# Antibody mutations at the surface of a recombinase domain

The target was a resolvase/invertase-type recombinase catalytic domain-containing protein from Bacillota, possibly a single domain of it. The site spanned helices, strands and adjoining loops, and the binder was an antibody Fv.

Target sequence: MRRKKKTIECIEYLSVSAPLDKVDRLEDKQSKYIHEYVKNKEYMIVGTERRHGFSQNDVDRQWHQIVDKIKKKQVDGVIVANMSVITDNLIDAFVKIAQVQAAGGIIVTVDDGRLAMQLRGF

Starting Fv: VH: QVQLVQSGAEVKKPGASVKVSCKAFGYTDLYYYIHWVRQAPGQGLEWVGWIYMINGNTNYAQKFQGRVTMTRDTSISTAYMELSRLRSDDTAVYYCARQRTGTDYLDIWGQGTMVTVSS VL: DIQMTQSPSSVSASVGDRVTIACRASESISSNLNWYQQRPGKAPQLLIYAASGLHSGVPSRFSGSGSGTDFTLTINSLQPEDFATYYCQQYYTKYWTFGGGTKLEIK

Predicted structure:
């Protein structure tokens, strides 16, 4: 009864690797891509975080802030285009997915259509 | 050149409902939210909620849950806010304002609609 | 809901002065804060986004700073057109809230 959630409230995270003079436009395009994916699904975008050409350290800090919002139950999850826009390191990608899941949240990648990553190779 | 144009002033009695419209001009897509923000005479700004123009999803301030309904008509790029069971302290200017997807700020504002609730 | 407290509620200053307006959140909001200007009888206008980002077309004499709970809007070299009320607004949660406003009066 109470377990049927009408919508899953998410932060979209926007990150592109591009020259600073193009980052805003490309992140805007990425946002439209994410919003097109979710428009007929159970996800509701209630906030946006943008890398805005910042360093990987800033990405890691922003990700931690999103995970903290999930821990506080202020949002249910995070949506990204794919994990490669967040990090080139596969171990770091797994860690970031695990951080969201450990906080009780949902992570969605548009390109993979998954709510969660699974371990491979077992 | 984008702008938001709101419907005209309304005078209502307590217990009635009011529906304010907000028409968007110069827009080429629906990737934006329309927020409603009100301001009682001589007072500050108060957030009412938003509607997402693409799919009609809404998010209302808790104070207005159960009294506010936001809808839209995408064919004419128009958002609506209806407030029911009006009381005198609902007297305010009601603004609509745009948030583009991918941002978290209100960059375009309508001219405001005065709603007066008096017996 | 996160409460936003602005101080002072009003301030009088002369053309050319430097004015600082404060905004405090009841809990940490990171840098998820905007500033708006509202001239008498007009709709609000965006000035500053994400605590410190200057909106397009806003004069460089405006600047924003802060993170966490304490934020400031600074106006350097105050001009006559800066007579207005200034509002901070948080978007850290899905329920947006505005500060009470600071009315700037120019002598």
């Amino acid at each position: 009864m109470r377990r049927k959630k009408k919508t899953i409230e998410c932060i979209e995270y926007l990150s592109v690797s591009a020259p600073l003079d193009k980052v805003d436009r490309l992140e805007d395009k990425q946002s439209k891509y994410i919003h097109e994916y979710v428009k007929n699904k159970e996800y509701m975008i209630v906030g946006t975080e943008r890398r805005h050409g910042f360093s990987q350290n800033d990405v890691d800090r922003q990700w931690h802030q999103i995970v903290d919002k999930i821990k506080k139950k202020q949002v249910d999850g995070v949506i990204v285009a794919n994990m490669s826009v967040i990090t080139d390191n596969l171990i770091d990608a797994f860690v970031k997915i695990a951080q969201v899941q450990a906080a009780g949240g949902i992570i969605v990648t548009v390109d993979d259509g998954r709510l969660a990553m699974q371990l491979r190779g077992f | 050149q984008v702008q938001l144009v709101q419907s005209g002033a309304e005078v209502k009695k307590p217990g009635a409902s009011v529906k304010v419209s907000c028409k968007a001009f110069g827009y080429t897509d629906l990737y934006y939210y329309i927020h409603w923000v009100r301001q009682a005479p001589g007072q500050g700004l108060e957030w009412v909620g938003w509607i997402y123009m693409i799919n009609g999803n809404t998010n209302y301030a808790q104070k207005f849950q159960g009294r506010v309904t936001m809808t839209r008509d995408t064919s004419i790029s128009t958002a609506y806010m209806e407030l029911s069971r009006l009381r005198s302290d609902d007297t305010a200017v009601y603004y609509c304002a745009r948030q583009r997807t991918g941002t978290d700020y209100l960059d375009i504002w309508g001219q405001g609609t005065m709603v007066t609730v008096s017996s | 809901d996160i409460q936003m407290t602005q101080s002072p509620s009003s301030v009088s200053a002369s053309v050319g002065d430097r004015v600082t307006i404060a905004c405090r959140a009841s809990e940490s909001i990171s840098s998820n804060l905007n500033w708006y200007q509202q001239r008498p009888g007009k709709a609000p206008q965006l000035l500053i986004y994400a605590a410190s980002g200057l909106h397009s077309g806003v004069p460089s004499r405006f600047s924003g700073s802060g993170s966490g709970t304490d934020f400031t809007l600074t106006i350097n070299s105050l001009q006559p057109e800066d007579f207005a009320t200034y509002y901070c607004q948080q978007y850290y949660t899905k329920y947006w809230t505005f500060g009470g406003g600071t009315k700037l009066e120019i002598k």

All structures and outcomes were computational predictions, untested by experiment. Residues were numbered sequentially along each chain, without an antibody numbering scheme. Each mutant was compared with the parent sequence, the best design up to that point, and its mutations were carried forward only where stated.

## CDR-H2 and neighbouring loops

The first mutant changed N to P at position 55 of VH, where asparagine hydrogen-bonded to the backbone of target K39. It ranked far lower, and no reliable binding arrangement emerged. Proline cannot donate a hydrogen bond and restricts the backbone, either of which could have unsettled CDR-H2.

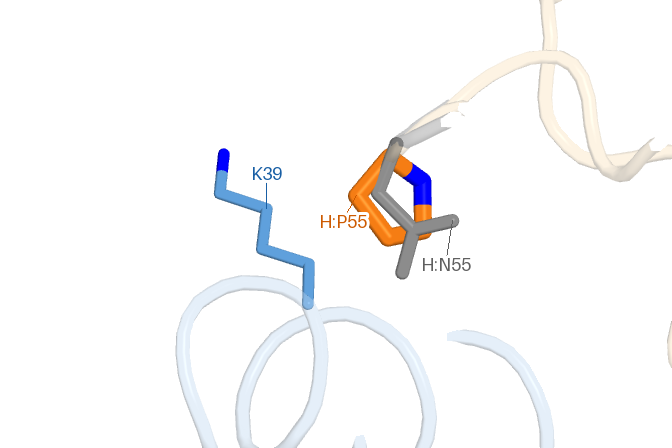
VH N to P at position 55, overlaid on the parent pose near target K39, with the old side chain gray, the new one orange and the target blue. These views use one predicted model apiece and draw its polar contacts as dashes; the discussion ignores those that don't recur across predictions.

N to Q at position 57 of VH was paired with S to F at position 30 of VL. The asparagine lay against target M44, and the serine grazed target Q65. Predicted binding was stronger, and this mutant became the parent sequence. VH Q57 kept the M44 contact and hydrogen-bonded to the backbone of target Y43, while VL F30 rested against Q65. VL Y92 also gained a hydrogen bond to target D68. Greater reach at either mutated position may have helped.

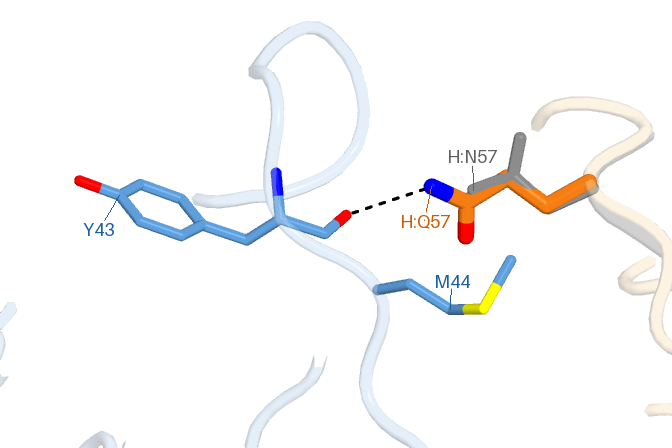
VH N to Q at position 57, with target Y43 and M44.

The next mutant combined N to D at position 55 and G to P at position 102 of VH. The asparagine bonded to the target K39 backbone, and the glycine backbone to target E12, S31 and R50. The pair ranked far worse. D55 made no lasting contact, and P102 pressed against target L14, D28, S31 and R50 but bonded only to R50. VH D104 also lost its bond to the target T48 backbone. The added packing apparently could not replace the lost hydrogen bonds.

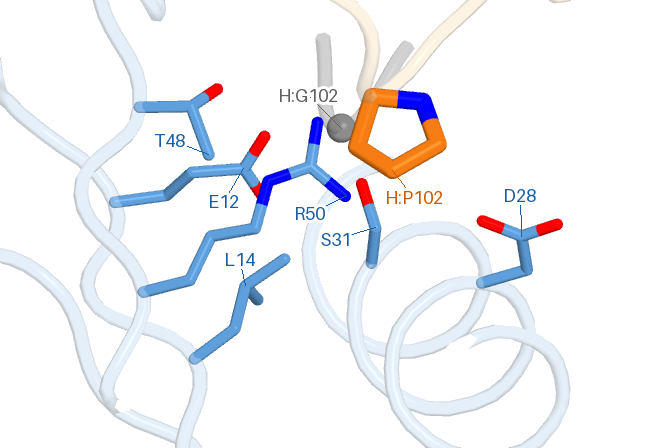
VH G to P at position 102, with target E12, L14, D28, S31, T48 and R50.

In VH, Y to L at position 33 accompanied T to Y at position 101. Both original residues touched target H35, and the tyrosine also bonded to the target I45 backbone. These mutations were expected to hurt greatly. The Fv could not be placed with confidence, perhaps because shrinking one side chain and enlarging another spoiled the fit around H35.

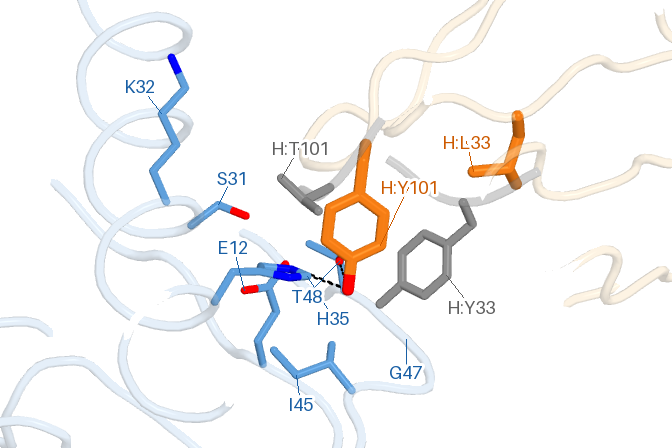
VH Y to L at position 33 and T to Y at position 101, with target S31, K32, H35 and I45.

## CDR-L3 and the helix-facing VH loops

A VL mutant carried Y to W at position 92 and T to Y at position 93. Y92 had bonded to target D68 and leaned on K69, while T93 brushed target Q74. The ranking was essentially unchanged. In a shifted pose, W92 met target I11, T48, E49, I66 and K69, and Y93 met I11 and Q74 and bonded to K69. VH contacts also rearranged, and losses such as the salt bridge from VH D29 to target K32 may have offset the gains.

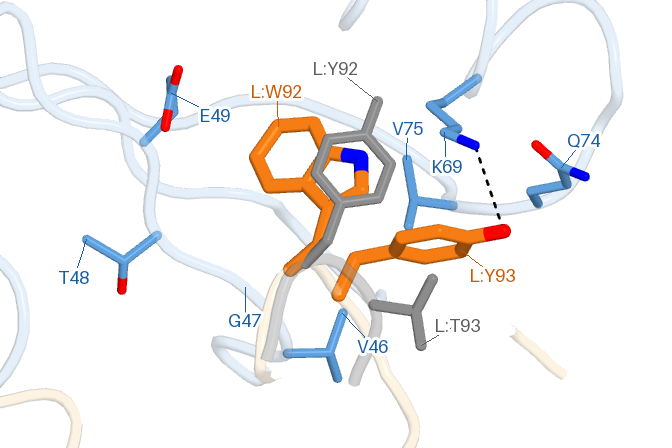
VL Y to W at position 92 and T to Y at position 93, with the parent overlaid on the new pose near target T48, E49, K69 and Q74.

M to R at position 53 of VH replaced a residue with no persistent target contact. Predicted binding stayed about the same. Arginine found no partner either, which probably explained the indifference.

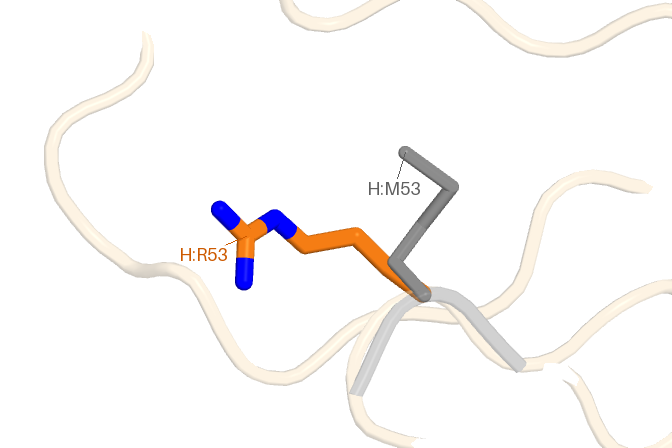
VH M to R at position 53, with no target residue near enough to draw.

Another VH mutant joined Y to D at position 31 with Q to L at position 57. Y31 had lain against target K32 and H35 and bonded to E36, while Q57 engaged target M44 and the Y43 backbone. It ranked much lower and gave no dependable pose. Aspartate may have been repelled by E36, and leucine's side chain could not hydrogen-bond, but these effects were not separated.

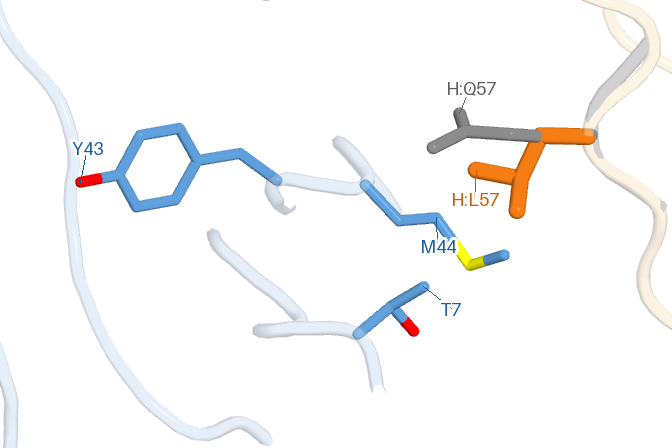
VH Q to L at position 57, overlaid on the parent pose near target T7, Y43 and M44.

G to R at position 102 of VH altered the residue whose backbone bonded to target E12, S31 and R50. Predicted binding was far weaker, and the Fv's placement became uncertain. Together with the earlier proline mutant, this suggested that close backbone approach required glycine's small size or flexibility.

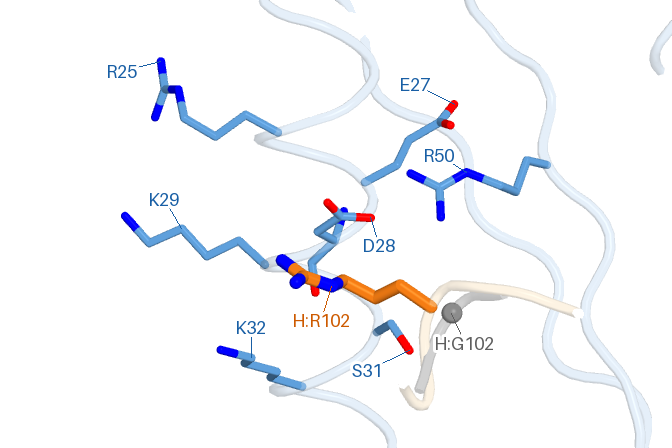
VH G to R at position 102, overlaid on the parent pose near target D28, S31, K32 and R50.

Next came Y to T at position 33 and N to Y at position 55 of VH. Y33 had contacted target H35 and the I45 backbone, and N55 the target K39 backbone. The mutant ranked much worse. T33 had no stable partner, while Y55 lay against target H35, E36 and K39. VH Y31, Y52 and I54 lost contacts along that helix, and VH R100 approached the like-charged target R50, suggesting a broadly disturbed fit.

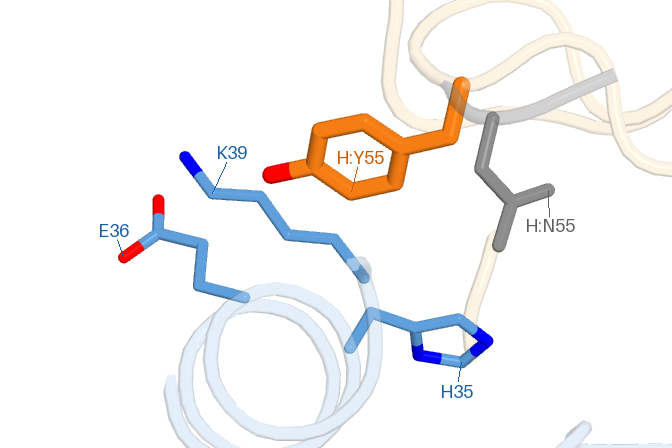
VH N to Y at position 55, with target H35, E36 and K39.

Y to F at position 31 was combined with Y to R at position 52 in VH. Both tyrosines touched target H35; Y52 also bonded to it, and Y31 met target K32 and bonded to E36. This pair ranked lower. F31 kept its packing without the E36 bond, while R52 bonded to both the side chain and backbone of H35. The missing hydroxyl at position 31 was a plausible cause, though arginine could have contributed.

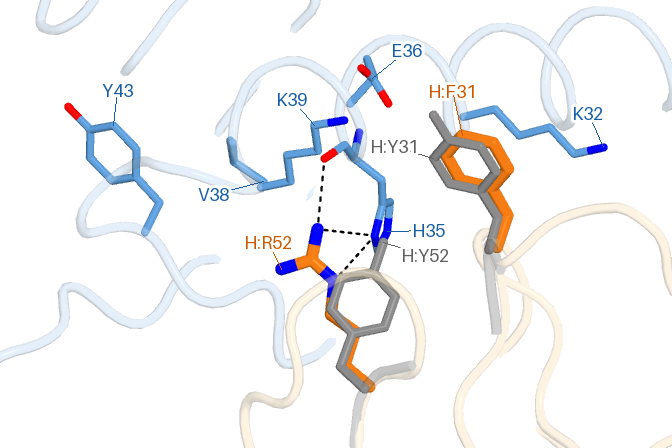
VH Y to F at position 31 and Y to R at position 52, with target K32, H35 and E36.

## The VL side and the target strands

K to Y at position 94 of VL replaced a lysine that touched target V46 and formed a salt bridge with E9. The mutation was expected to hurt badly. Tyrosine hydrogen-bonded to E9 and contacted target V46 and Q74, so the missing positive charge was the likely cost.

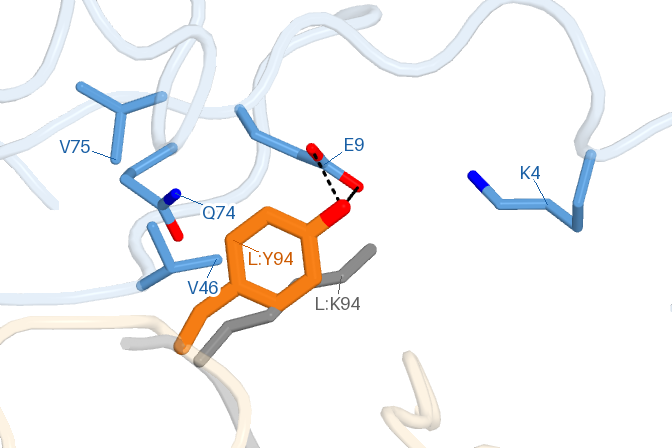
VL K to Y at position 94, with target E9, V46 and Q74.

Y to F at position 31 of VH recurred with N to V at position 32 of VL. The tyrosine engaged target K32, H35 and E36, whereas the asparagine only skimmed target E49, Q65 and K69. Predicted binding was weaker. V32 made no sustained contact, and F31 again lacked the E36 bond. The repeated loss pointed to the hydroxyl, although neither mutant isolated it.

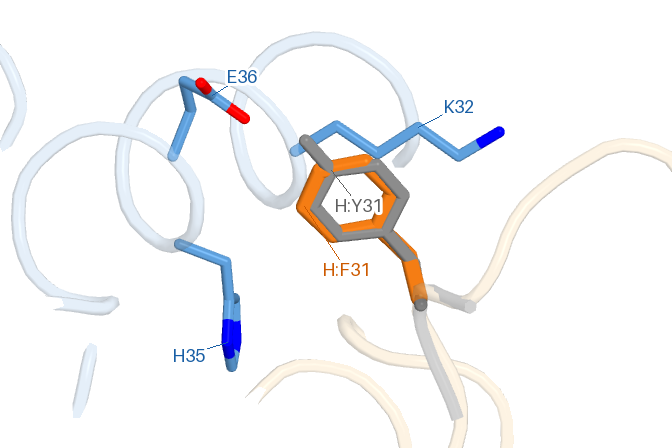
VH Y to F at position 31, with target K32, H35 and E36.

D to N at position 104 of VH changed a residue that rested on target T48 and bonded to its backbone. The mutant ranked higher and became the parent sequence. Asparagine made the same contacts, so these did not explain the gain. A neutral amide may have been easier to shield from water than a charged carboxylate.

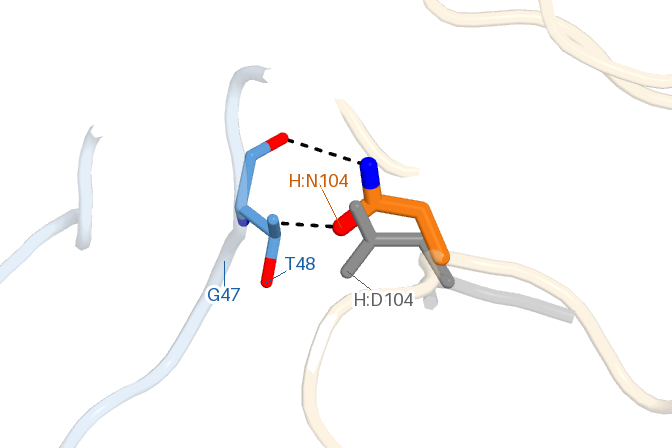
VH D to N at position 104, with target G47 and T48.

## CDR-H2 between target H35 and M44

T to S at position 58 of VH trimmed a residue in glancing contact with target M44. The ranking hardly moved. Serine touched M44 just as lightly, suggesting that the methyl group contributed little.

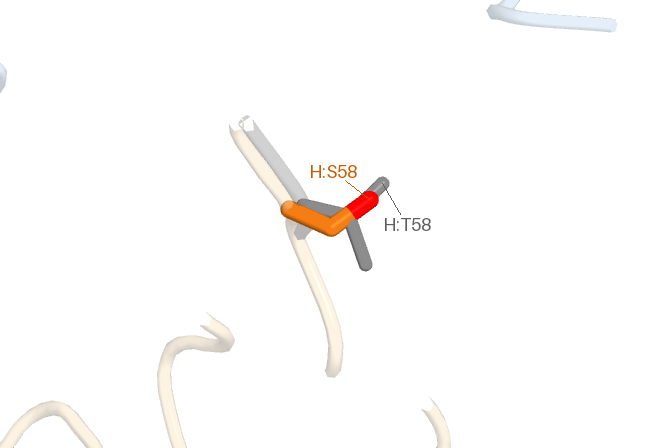
VH T to S at position 58, with no target residue close enough to show.

Y to L at position 52 and I to L at position 54 were made together in VH. The tyrosine had touched and bonded to target H35, and the isoleucine lay against target K39. The pair was expected to help and was carried forward. Both leucines contacted H35, and L54 retained K39. VH Y33 traded its earlier contacts for a hydrogen bond to H35, VH N55 added packing against K39, and VH G102 lost its bond to target E12. A snugger fit along the helix probably outweighed the losses, though neither leucine could be credited alone.

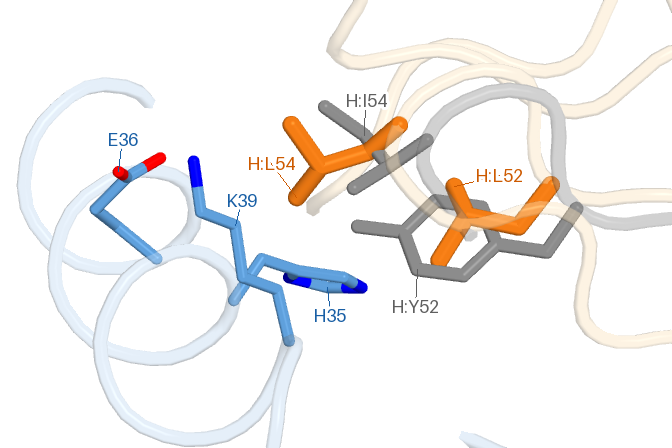
VH Y to L at position 52 and I to L at position 54, with target H35, E36 and K39.

L to F at position 54 was paired with Q to N at position 57 in VH. Leucine had touched target H35 and K39, and glutamine target M44 and the Y43 backbone. The mutant ranked worse. F54 added contact with target E36, but N57 lacked the Y43 bond and VH N55 lost its hold on K39. The bulkier ring, the shorter amide or both may have cost these bonds to the target backbone.

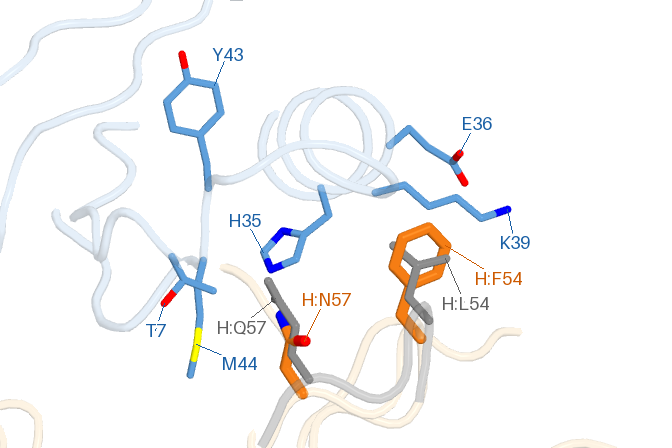
VH L to F at position 54 and Q to N at position 57, with target H35, E36, K39, Y43 and M44.

## The whole interface

The best design carried VH L52, L54, Q57 and N104 with VL F30. It ranked far higher than the starting Fv, and its interface was predicted with confidence.

Final Fv: VH: QVQLVQSGAEVKKPGASVKVSCKAFGYTDLYYYIHWVRQAPGQGLEWVGWILMLNGQTNYAQKFQGRVTMTRDTSISTAYMELSRLRSDDTAVYYCARQRTGTNYLDIWGQGTMVTVSS VL: DIQMTQSPSSVSASVGDRVTIACRASESIFSNLNWYQQRPGKAPQLLIYAASGLHSGVPSRFSGSGSGTDFTLTINSLQPEDFATYYCQQYYTKYWTFGGGTKLEIK

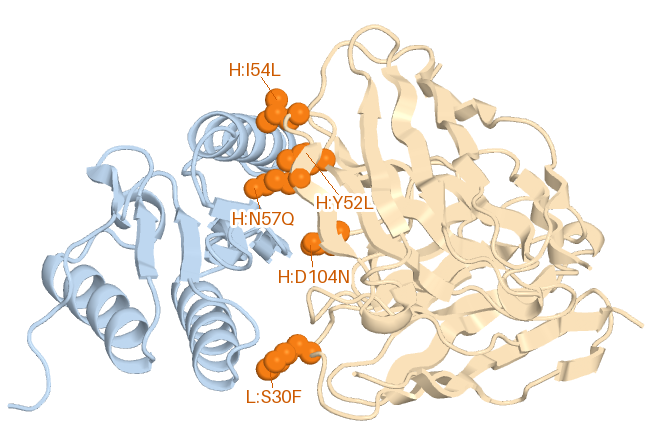
The final complex, with the target pale blue, the Fv pale orange and side chains that differ from the start as orange spheres.

Along the target helix, the predictions favored tyrosines at VH 31 and 33, bonding to target E36 and H35, and leucines together at VH 52 and 54, covering target H35 and K39. They favored neutral amides against the target backbone: VH N55 at K39, Q57 at Y43 and N104 at T48. Glycine suited VH 102, and a positive charge suited VL 94, opposite target E9.

The best design also retained salt bridges from VH D29 and R100 to target K32 and D28. Its aromatic VH W50, VL F30 and VL Y92 lay against target M44, Q65 and K69, respectively.

The predictions most clearly disfavored proline at VH 55, arginine at VH 102 and tyrosine at VL 94, while paired mutations argued against replacing VH Y31 or Y33. Larger side chains offered no predicted gain when their extra contacts came at the expense of a salt bridge or a backbone hydrogen bond.